The target is a bacterial N-acetyltransferase domain-containing protein.

Target sequence: MADLTFRRYTGAGFRAVFEPLARLRITVFRDFPYLYEGSIAYETTYLETYARSARSLLFAVFDGDELVGATTCLPLLDETPEVQAPFRKAHYALDQVFYFGESILLPRYRGMGLGHRFFDEREAHAASFGTYPTTCFCAVQRPADHPLRPAGYKPLDAFWLSRGYHREDRLQSTFSWPDIGETTDTDKQMVYWVRTMPRP

Starting nanobody sequence: QWQLVESGGGLVQAGGSLRLSCTASGFTFSKYSMGWYRQTAGNEREWVAFITNDGDISYADSVKGRFTISRDNAKNTVYLQMNSLKPEDTAVYYCATYRSNPLNRQPYWGQGTPVTVSS

A model of the two together, with the target as the first chain:
């Protein structure tokens, strides 16, 4: 029934899938907890950070010709200074950190174990270089009573714990974007999840 | 709508100093991190300095100890004090901010202010 195929893109190879990846991001990030209204122009420009990073990875999931899921990562040093800033403040060795950008799936492909596959692929990629013992990502924090929280929404915290990630309160940042229905940017508190991988 | 306007560039002899300014409008300045970049002909823009909305500061290795970034939120302005200038500091200097989250890291750029350091 779901005959999925998987493709890996690195560095400049990201450009081959910029438009379908941008459309997937726009679709998925409208939903809680991000509530983000994107555009093709902004999403394409965002993806250049990955295309310029020689050690970046996109692991892509296709159903036939349709891109239905993707996960990304790159060295933290290849991210913007804003993403790097909380790590500098917390005195991380930035050249030892691999940053996980996103994991996105269309709703009908969830619950098939692809979330674990996405972590496996990014962790293996980071480990392949031999210099990145730390992997990390951030997630938006929303109040439990947020008016747009769907009934039955399941936070991913337990899943991340099961992958060996722990919330790191010394890493904090505030990002700003307008939620769906807002006309001005509003602040979002971001929480960071970190894992130090065992040495080979 | 978002605007960043740099000023203070010019010609200076090696060993000299310049102070660049960047005035922002169209957004709530105090909520955003600010940065300085520079670009020489034929090269990509190079990060120079960064200051968060909380006042945390970082510098590229090539400018540490010589350049100082600061901000004045009441004036919507970020500054770059450049001391002990070298000919290799010659570039167009750009102010930047990020309308960013982990999902959209598009920088906004000013138009740049040229700096020439003569030997």
């Amino acid at each position: 029934m779901a005959d999925l195929t998987f493709r890996r893109y690195t560095g400049a190879g990201f450009r081959a899938v910029f438009e379908p990846l941008a459309r997937l991001r726009i679709t998925v990030f409208r939903d809680f907890p991000y509530l983000y209204e994107g555009s093709i122009a902004y999403e394409t420009t965002y993806l250049e950070t990955y295309a310029r990073s020689a050690r970046s990875l996109l692991f892509a999931v296709f159903d036939g010709d349709e891109l239905v899921g993707a996960t990304t990562c790159l060295p933290l040093l290849d991210e913007t200074p804003e993403v790097q800033a909380p790590f500098r403040k917390a005195h991380y060795a930035l050249d030892q950190v691999f940053y996980f950008g996103e994991s996105i799936l269309l709703p009908r492909y969830r619950g098939m174990g692809l979330g674990h596959r996405f972590f496996d692929e990014r962790e293996a990629h980071a480990a392949s270089f031999g210099t990145y013992p730390t992997t990390c990502f951030c997630a938006v924090q929303r109040p439990a009573d947020h008016p747009l929280r769907p009934a039955g929404y399941k936070p991913l915290d337990a899943f991340w714990l099961s992958r060996g990630y722990h919330r790191e309160d010394r890493l904090q940042s505030t990002f700003s974007w307008p939620d769906i229905g807002e006309t001005t940017d509003t602040d979002k508190q971001m929480v960071y999840w970190v894992r130090t991988m065992p040495r080979p | 709508q978002w605007q960043l306007v740099e000023s203070g560039g010019g010609l200076v002899q090696a060993g000299g100093s310049l102070r660049l300014s960047c005035t922002a409008s169209g957004f709530t300045f105090s909520k955003y991190s600010m940065g300085w970049y520079r670009q020489t002909a034929g090269n990509e823009r190079e990060w120079v300095a960064f200051i968060t909305n909380d006042g945390d500061i970082s510098y590229a290795d090539s400018v540490k100890g010589r350049f100082t970034i600061s901000r004045d939120n009441a004036k919507n302005t970020v500054y770059l004090q450049m001391n002990s200038l070298k000919p290799e500091d010659t570039a167009v200097y750009y102010c930047a901010t990020y309308r960013s989250n982990p999902l959209n890291r598009q920088p906004y750029w000013g138009q740049g202010t040229p700096v020439t350091v003569s030997s």

Every structure and outcome here reflects a prediction model's view of the interface, not a laboratory measurement.

The first trial, N53H in the binder's CDR2, was predicted to leave binding about the same. Asn53 had no consistent partner, and the histidine only grazed the target's Thr174, so the position probably contributed little either way. The starting design remained the running best.

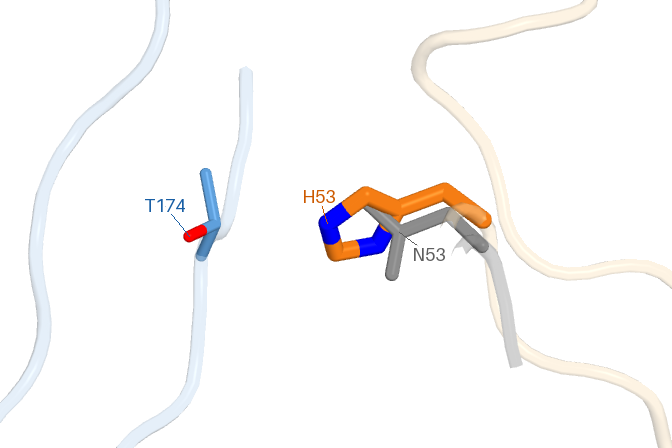
N53H beside the target's Thr174, with the old side chain in gray, the new one in orange and the target in blue. Here and below, any dashes link polar atoms that lie close in one sampled model; a bond that most other predictions lack is treated as absent in the text.

Q106P, in CDR3, also made little difference to predicted binding. Gln106 had hydrogen-bonded to the target's Thr45; proline could not, but rested against that residue and Tyr42 on the same helix. Nearby, binder Asn104 gained a hydrogen bond to target Glu43, while binder Ser100 lost one to target Glu82. Gains and losses may have cancelled, and the mutation was not kept.

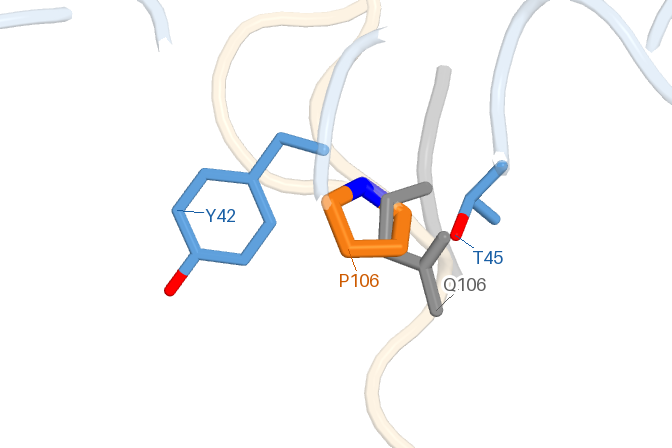
Q106P with the target's Tyr42 and Thr45.

P102R, in the middle of CDR3, was predicted to impair binding. Pro102 had lain against the target's Phe175 and Met190, whereas the arginine variant could not be placed reliably. A long, charged side chain plausibly suited that nonpolar surface poorly, though there were no trustworthy contacts to confirm it. Proline stayed.

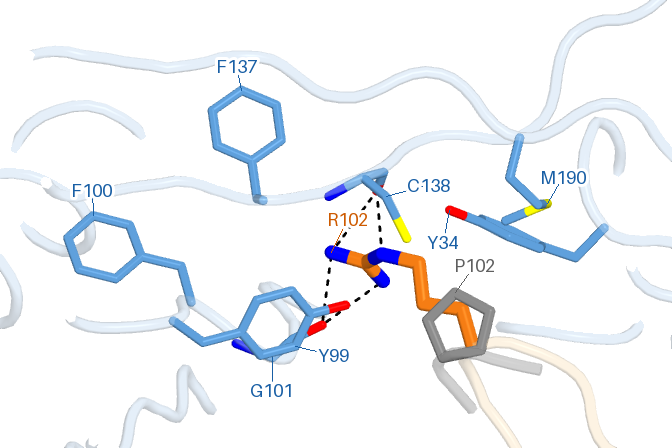
P102R amid target residues including Tyr34, Tyr99, Cys138 and Met190.

With R105F, further along CDR3, binding was predicted to improve greatly. Arg105 had touched the target's Val83, hydrogen-bonded to Tyr46 and formed a salt bridge with Glu79. Phenylalanine gave up those polar links and settled against the target's Glu82, Val83 and Phe175. An aromatic ring is cheaper to bury than a charge, which may explain the gain. The binder's Ser33 also acquired a hydrogen bond to target Glu82, and CDR3 contacts shifted, with Arg99 meeting target Tyr42 and Pro102 leaving target Met190. This became the running best.

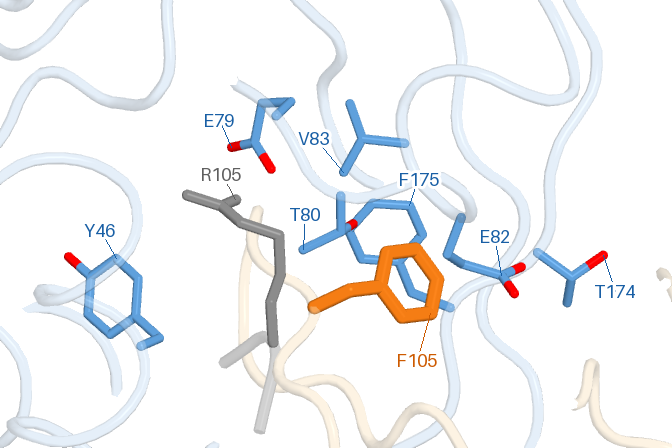
R105F with target residues including Tyr46, Glu79, Glu82, Val83 and Phe175.

On that background, the neighbouring mutation Q106E was predicted to impair binding and was dropped. Glutamate kept glutamine's contact with the target's Thr45 and added Tyr42. However, the binder's Asn101 and Asn104 lost their hydrogen bonds to target Glu43 and Glu102, respectively. A negative charge may have unsettled a loop that bound among acidic residues.

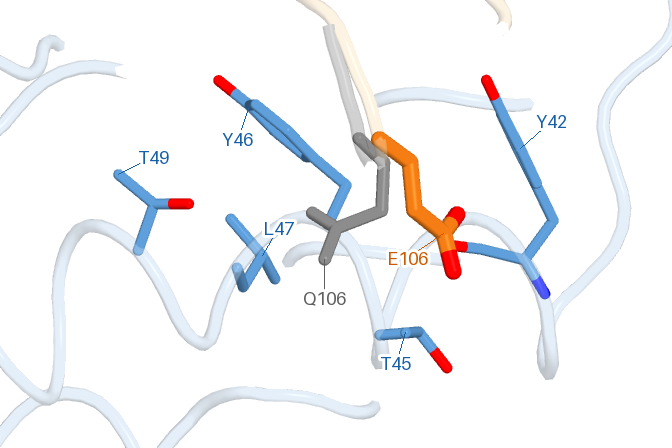
Q106E with target residues including Tyr42, Thr45 and Tyr46.

The next trial, P102F, was predicted to impair binding severely. In the running best, Pro102 sat among the target's Phe29, Tyr34, Tyr36 and Trp177, its backbone hydrogen-bonded to Arg25. Phenylalanine reached the same aromatic cluster, but its backbone bonded to target Tyr42 instead, and the binder's framework Glu44 lost a salt bridge with target Arg52. The larger ring seemed to fit only by displacing the binder, and it was not kept.

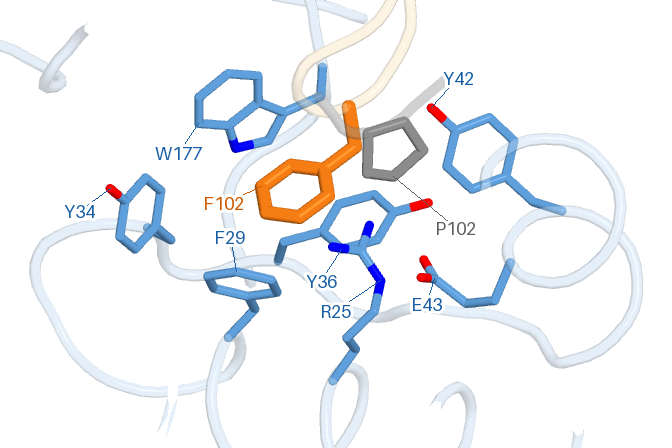
P102F, with the old binder laid onto the new pose, among target residues including Arg25, Phe29, Tyr34, Tyr36, Tyr42 and Trp177.

In CDR2, S58D was predicted to impair binding sharply. Ser58 had leaned on the target's Arg88, and aspartate kept that contact while adding a salt bridge. Over in CDR3, Asn104 exchanged its hydrogen bond to target Glu102 for one to target Tyr50. These contacts did not readily explain so large a loss, although exposed salt bridges often fail to repay the cost of shedding water. Serine was retained.

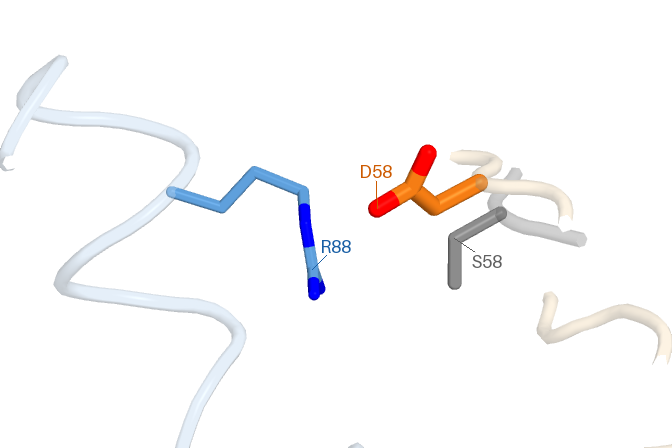
S58D beside the target's Arg88.

Back in CDR3, S100L was predicted to impair binding heavily and was discarded. Ser100 had fitted against the target's Phe175, with its hydroxyl bonded to the backbone of target Ser176 and its own backbone to target Tyr42. The leucine variant had no dependable modelled position. Leucine is bulkier and lacks the hydroxyl, suggesting that this spot needed something small and polar.

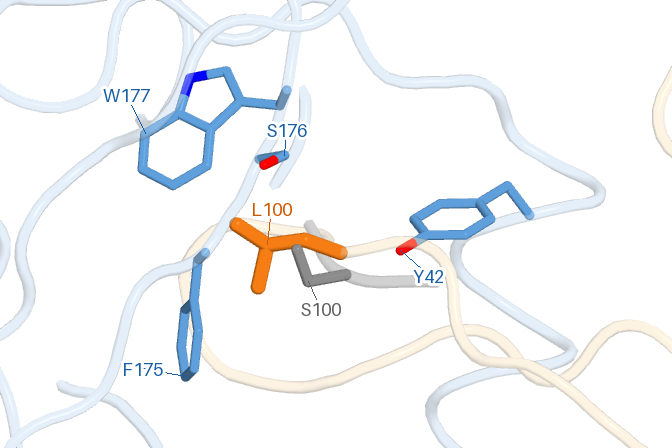
S100L with the target's Tyr42, Phe175, Ser176 and Trp177.

The CDR2 mutation F50D was predicted to impair binding. Phe50 had covered the target's Pro81 and Glu82 at the start of a helix, while aspartate scarcely reached Pro81. The binder's framework Trp47 lost contact with that proline too. Putting a short acid near a glutamate, in place of a broad nonpolar face, probably loosened the patch. The running best stood.

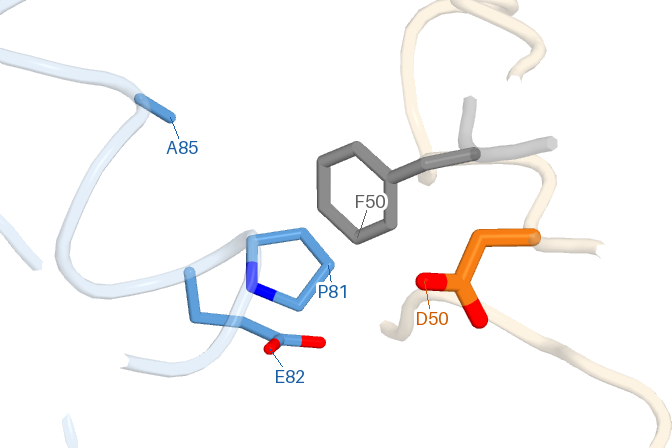
F50D with the target's Pro81, Glu82 and Ala85.

P102L, in CDR3, was predicted to impair binding greatly. Like phenylalanine, leucine still met the target's aromatic cluster but lacked proline's backbone hydrogen bond to Arg25. The backbone of binder Asn101 took up that arginine, while binder Leu103 lost contact with target Cys138. Hydrophobicity alone seemed insufficient, and proline, which was kept, probably helped through its compact shape and restraint of the loop.

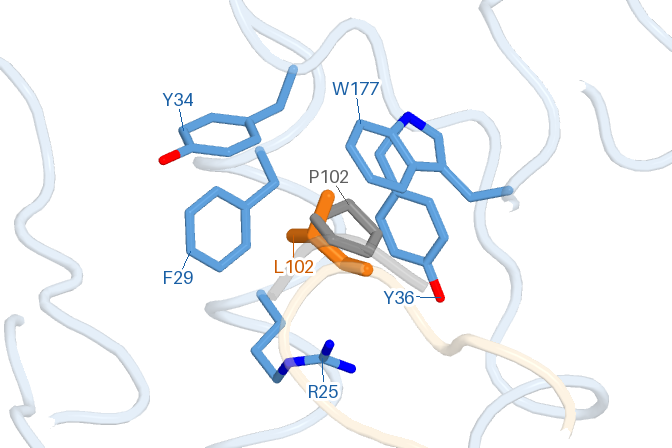
P102L with the target's Arg25, Phe29, Tyr34, Tyr36 and Trp177.

After D56Y in CDR2, predicted binding was essentially unchanged. Asp56 had formed a salt bridge with the target's Lys89, and tyrosine instead lay along that lysine and the adjacent Arg88. Contact with their long side chains apparently made up for the lost charge pair. The mutation was not carried forward.

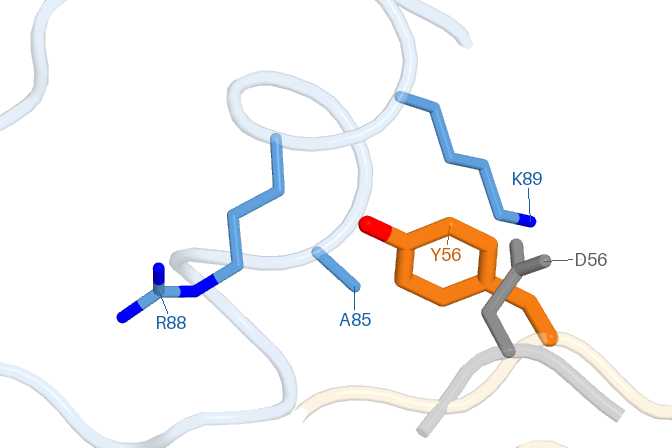
D56Y with the target's Ala85, Arg88 and Lys89.

In CDR1, K31I was predicted to impair binding. Lys31 had paired with the target's Asp187, which isoleucine merely brushed. A shorter, nonpolar side chain has little to offer a carboxylate, so the missing salt bridge was the likely cause. Lysine stayed.

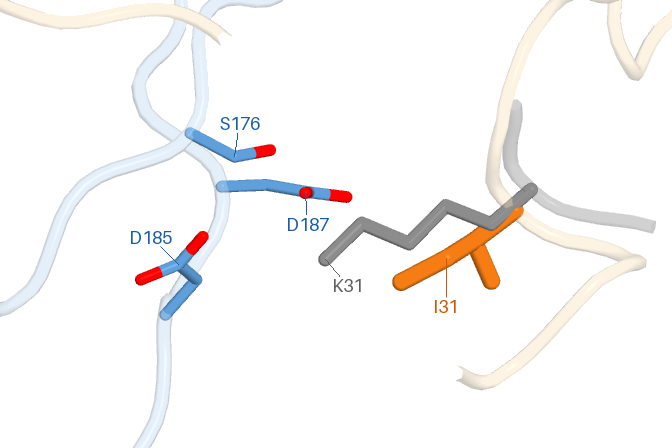
K31I with the target's Ser176, Asp185 and Asp187.

S33T, also in CDR1, was predicted to impair binding severely. Threonine preserved serine's hydrogen bond to the target's Glu82 and engaged that residue more extensively, including through its backbone. Yet the binder's Trp47 came away from target Pro81, Phe50 from target Glu82, and Asp56 from its salt bridge with target Lys89. The added methyl group may have wedged this face of the binder off the helix. Serine was kept.

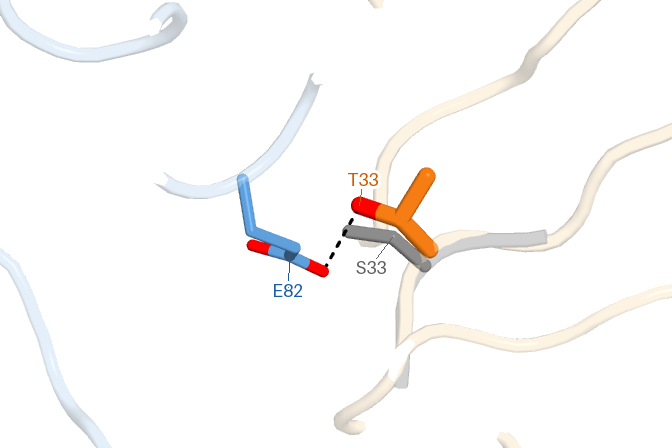
S33T beside the target's Glu82.

For R99S in CDR3, the prediction was greatly impaired binding. Arg99 had stretched along the target's Tyr42, which serine hardly reached. The binder's Asn101 and Asn104 also lost hydrogen bonds to target Arg25 and Glu102, respectively. The long side chain may have braced the loop against the tyrosine, and it was retained.

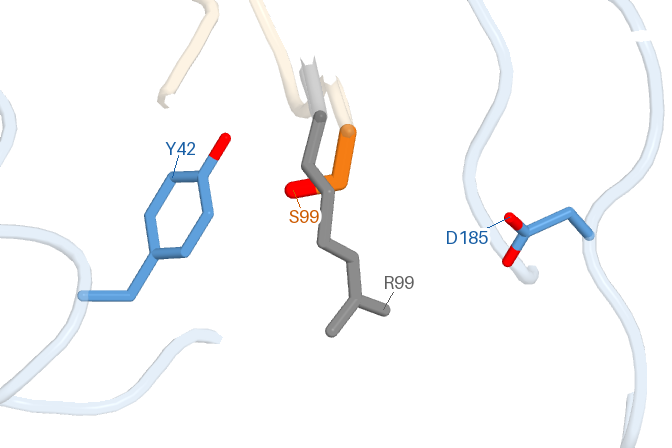
R99S with the target's Tyr42 and Asp185.

F50R, in CDR2, was predicted to impair binding sharply and was set aside. Arginine maintained the ring's contacts with the target's Pro81 and Glu82 and added a salt bridge to the latter. But binder Ser33 lost its hydrogen bond to that glutamate, perhaps through competition. With either charge faring poorly at position 50, a neutral aromatic surface appeared the better match.

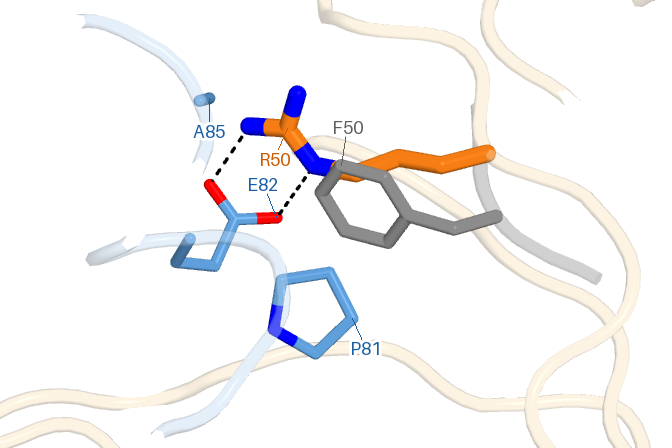
F50R with the target's Pro81, Glu82 and Ala85.

The CDR3 mutation N101S was predicted to improve binding. Serine preserved asparagine's hydrogen bonds to the target's Arg25 and Glu43, along with its contacts with Tyr36 and Tyr42. It added a hydrogen bond from its backbone to Tyr42, and binder Gln106 gained one to that tyrosine's backbone. The shorter side chain probably let the loop sit closer without sacrificing its polar partners. This design, carrying R105F as well, became the running best.

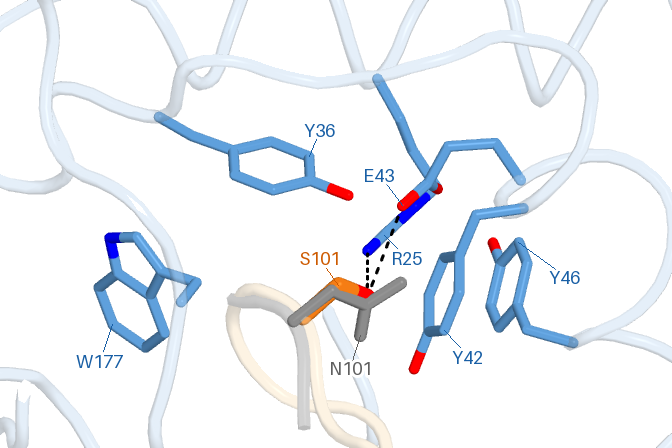
N101S with target residues including Arg25, Tyr36, Tyr42 and Glu43.

F105R, which restored the original CDR3 arginine while keeping Ser101, was predicted to impair binding greatly. Arginine touched the same target residues as phenylalanine: Glu82, Val83 and Phe175. However, binder Ser33 lost its hydrogen bond to Glu82, and binder Gln106 lost those to target Tyr42 and Thr45. A new bond between binder Tyr32 and target Asp185 evidently did not compensate. The reversal supported the idea that this site preferred an uncharged ring, and phenylalanine stayed.

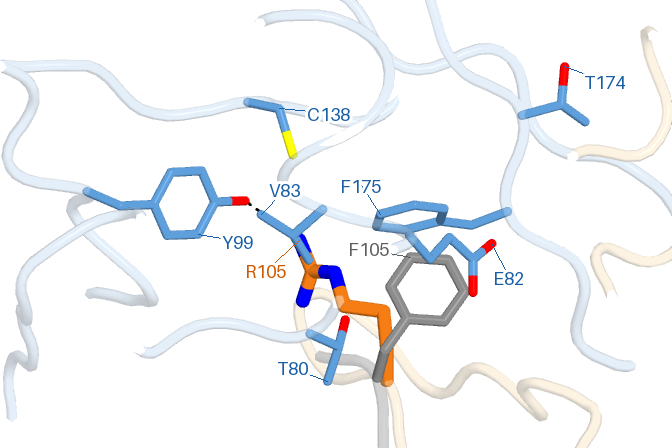
F105R with target residues including Glu82, Val83 and Phe175.

The best design overall combined R105F and N101S. It was predicted to bind far better than the starting nanobody, and its interface was modelled with confidence.

Final sequence, numbered sequentially along the chain as throughout: QWQLVESGGGLVQAGGSLRLSCTASGFTFSKYSMGWYRQTAGNEREWVAFITNDGDISYADSVKGRFTISRDNAKNTVYLQMNSLKPEDTAVYYCATYRSSPLNFQPYWGQGTPVTVSS

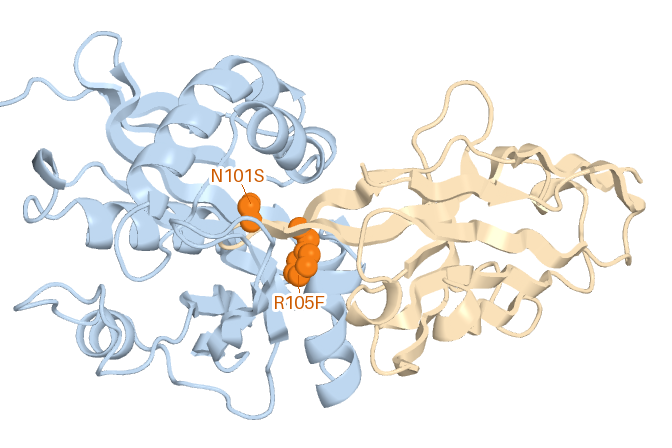
The final complex, with the target in pale blue, the binder in pale orange and the side chains changed by N101S and R105F as orange spheres.

For this target, the predictions favored a closely fitted CDR3 as the core of the interface. Binder position 105 did best with an aromatic ring against the target's Val83 and Phe175. Position 102 favored compact proline within the target's aromatic cluster, with binder Leu103 alongside. Small hydrogen-bonding side chains suited positions 100 and 101, while the long Arg99 and an uncharged residue at 106 lay against the target helix bearing Tyr42 and Thr45.

Outside CDR3, the predictions favored Lys31 opposite target Asp187, the unbranched Ser33 at target Glu82, and Phe50 over target Pro81. Binder positions 53 and 56 tolerated the substitutions tried. The changes to avoid were extra bulk at 33, 100 or 102, a charge at 50, arginine at 105, an acid at 58 or 106, and loss of the long basic side chains at 31 and 99. A new salt bridge or a larger local contact was no guarantee of better predicted binding, particularly when contacts elsewhere gave way.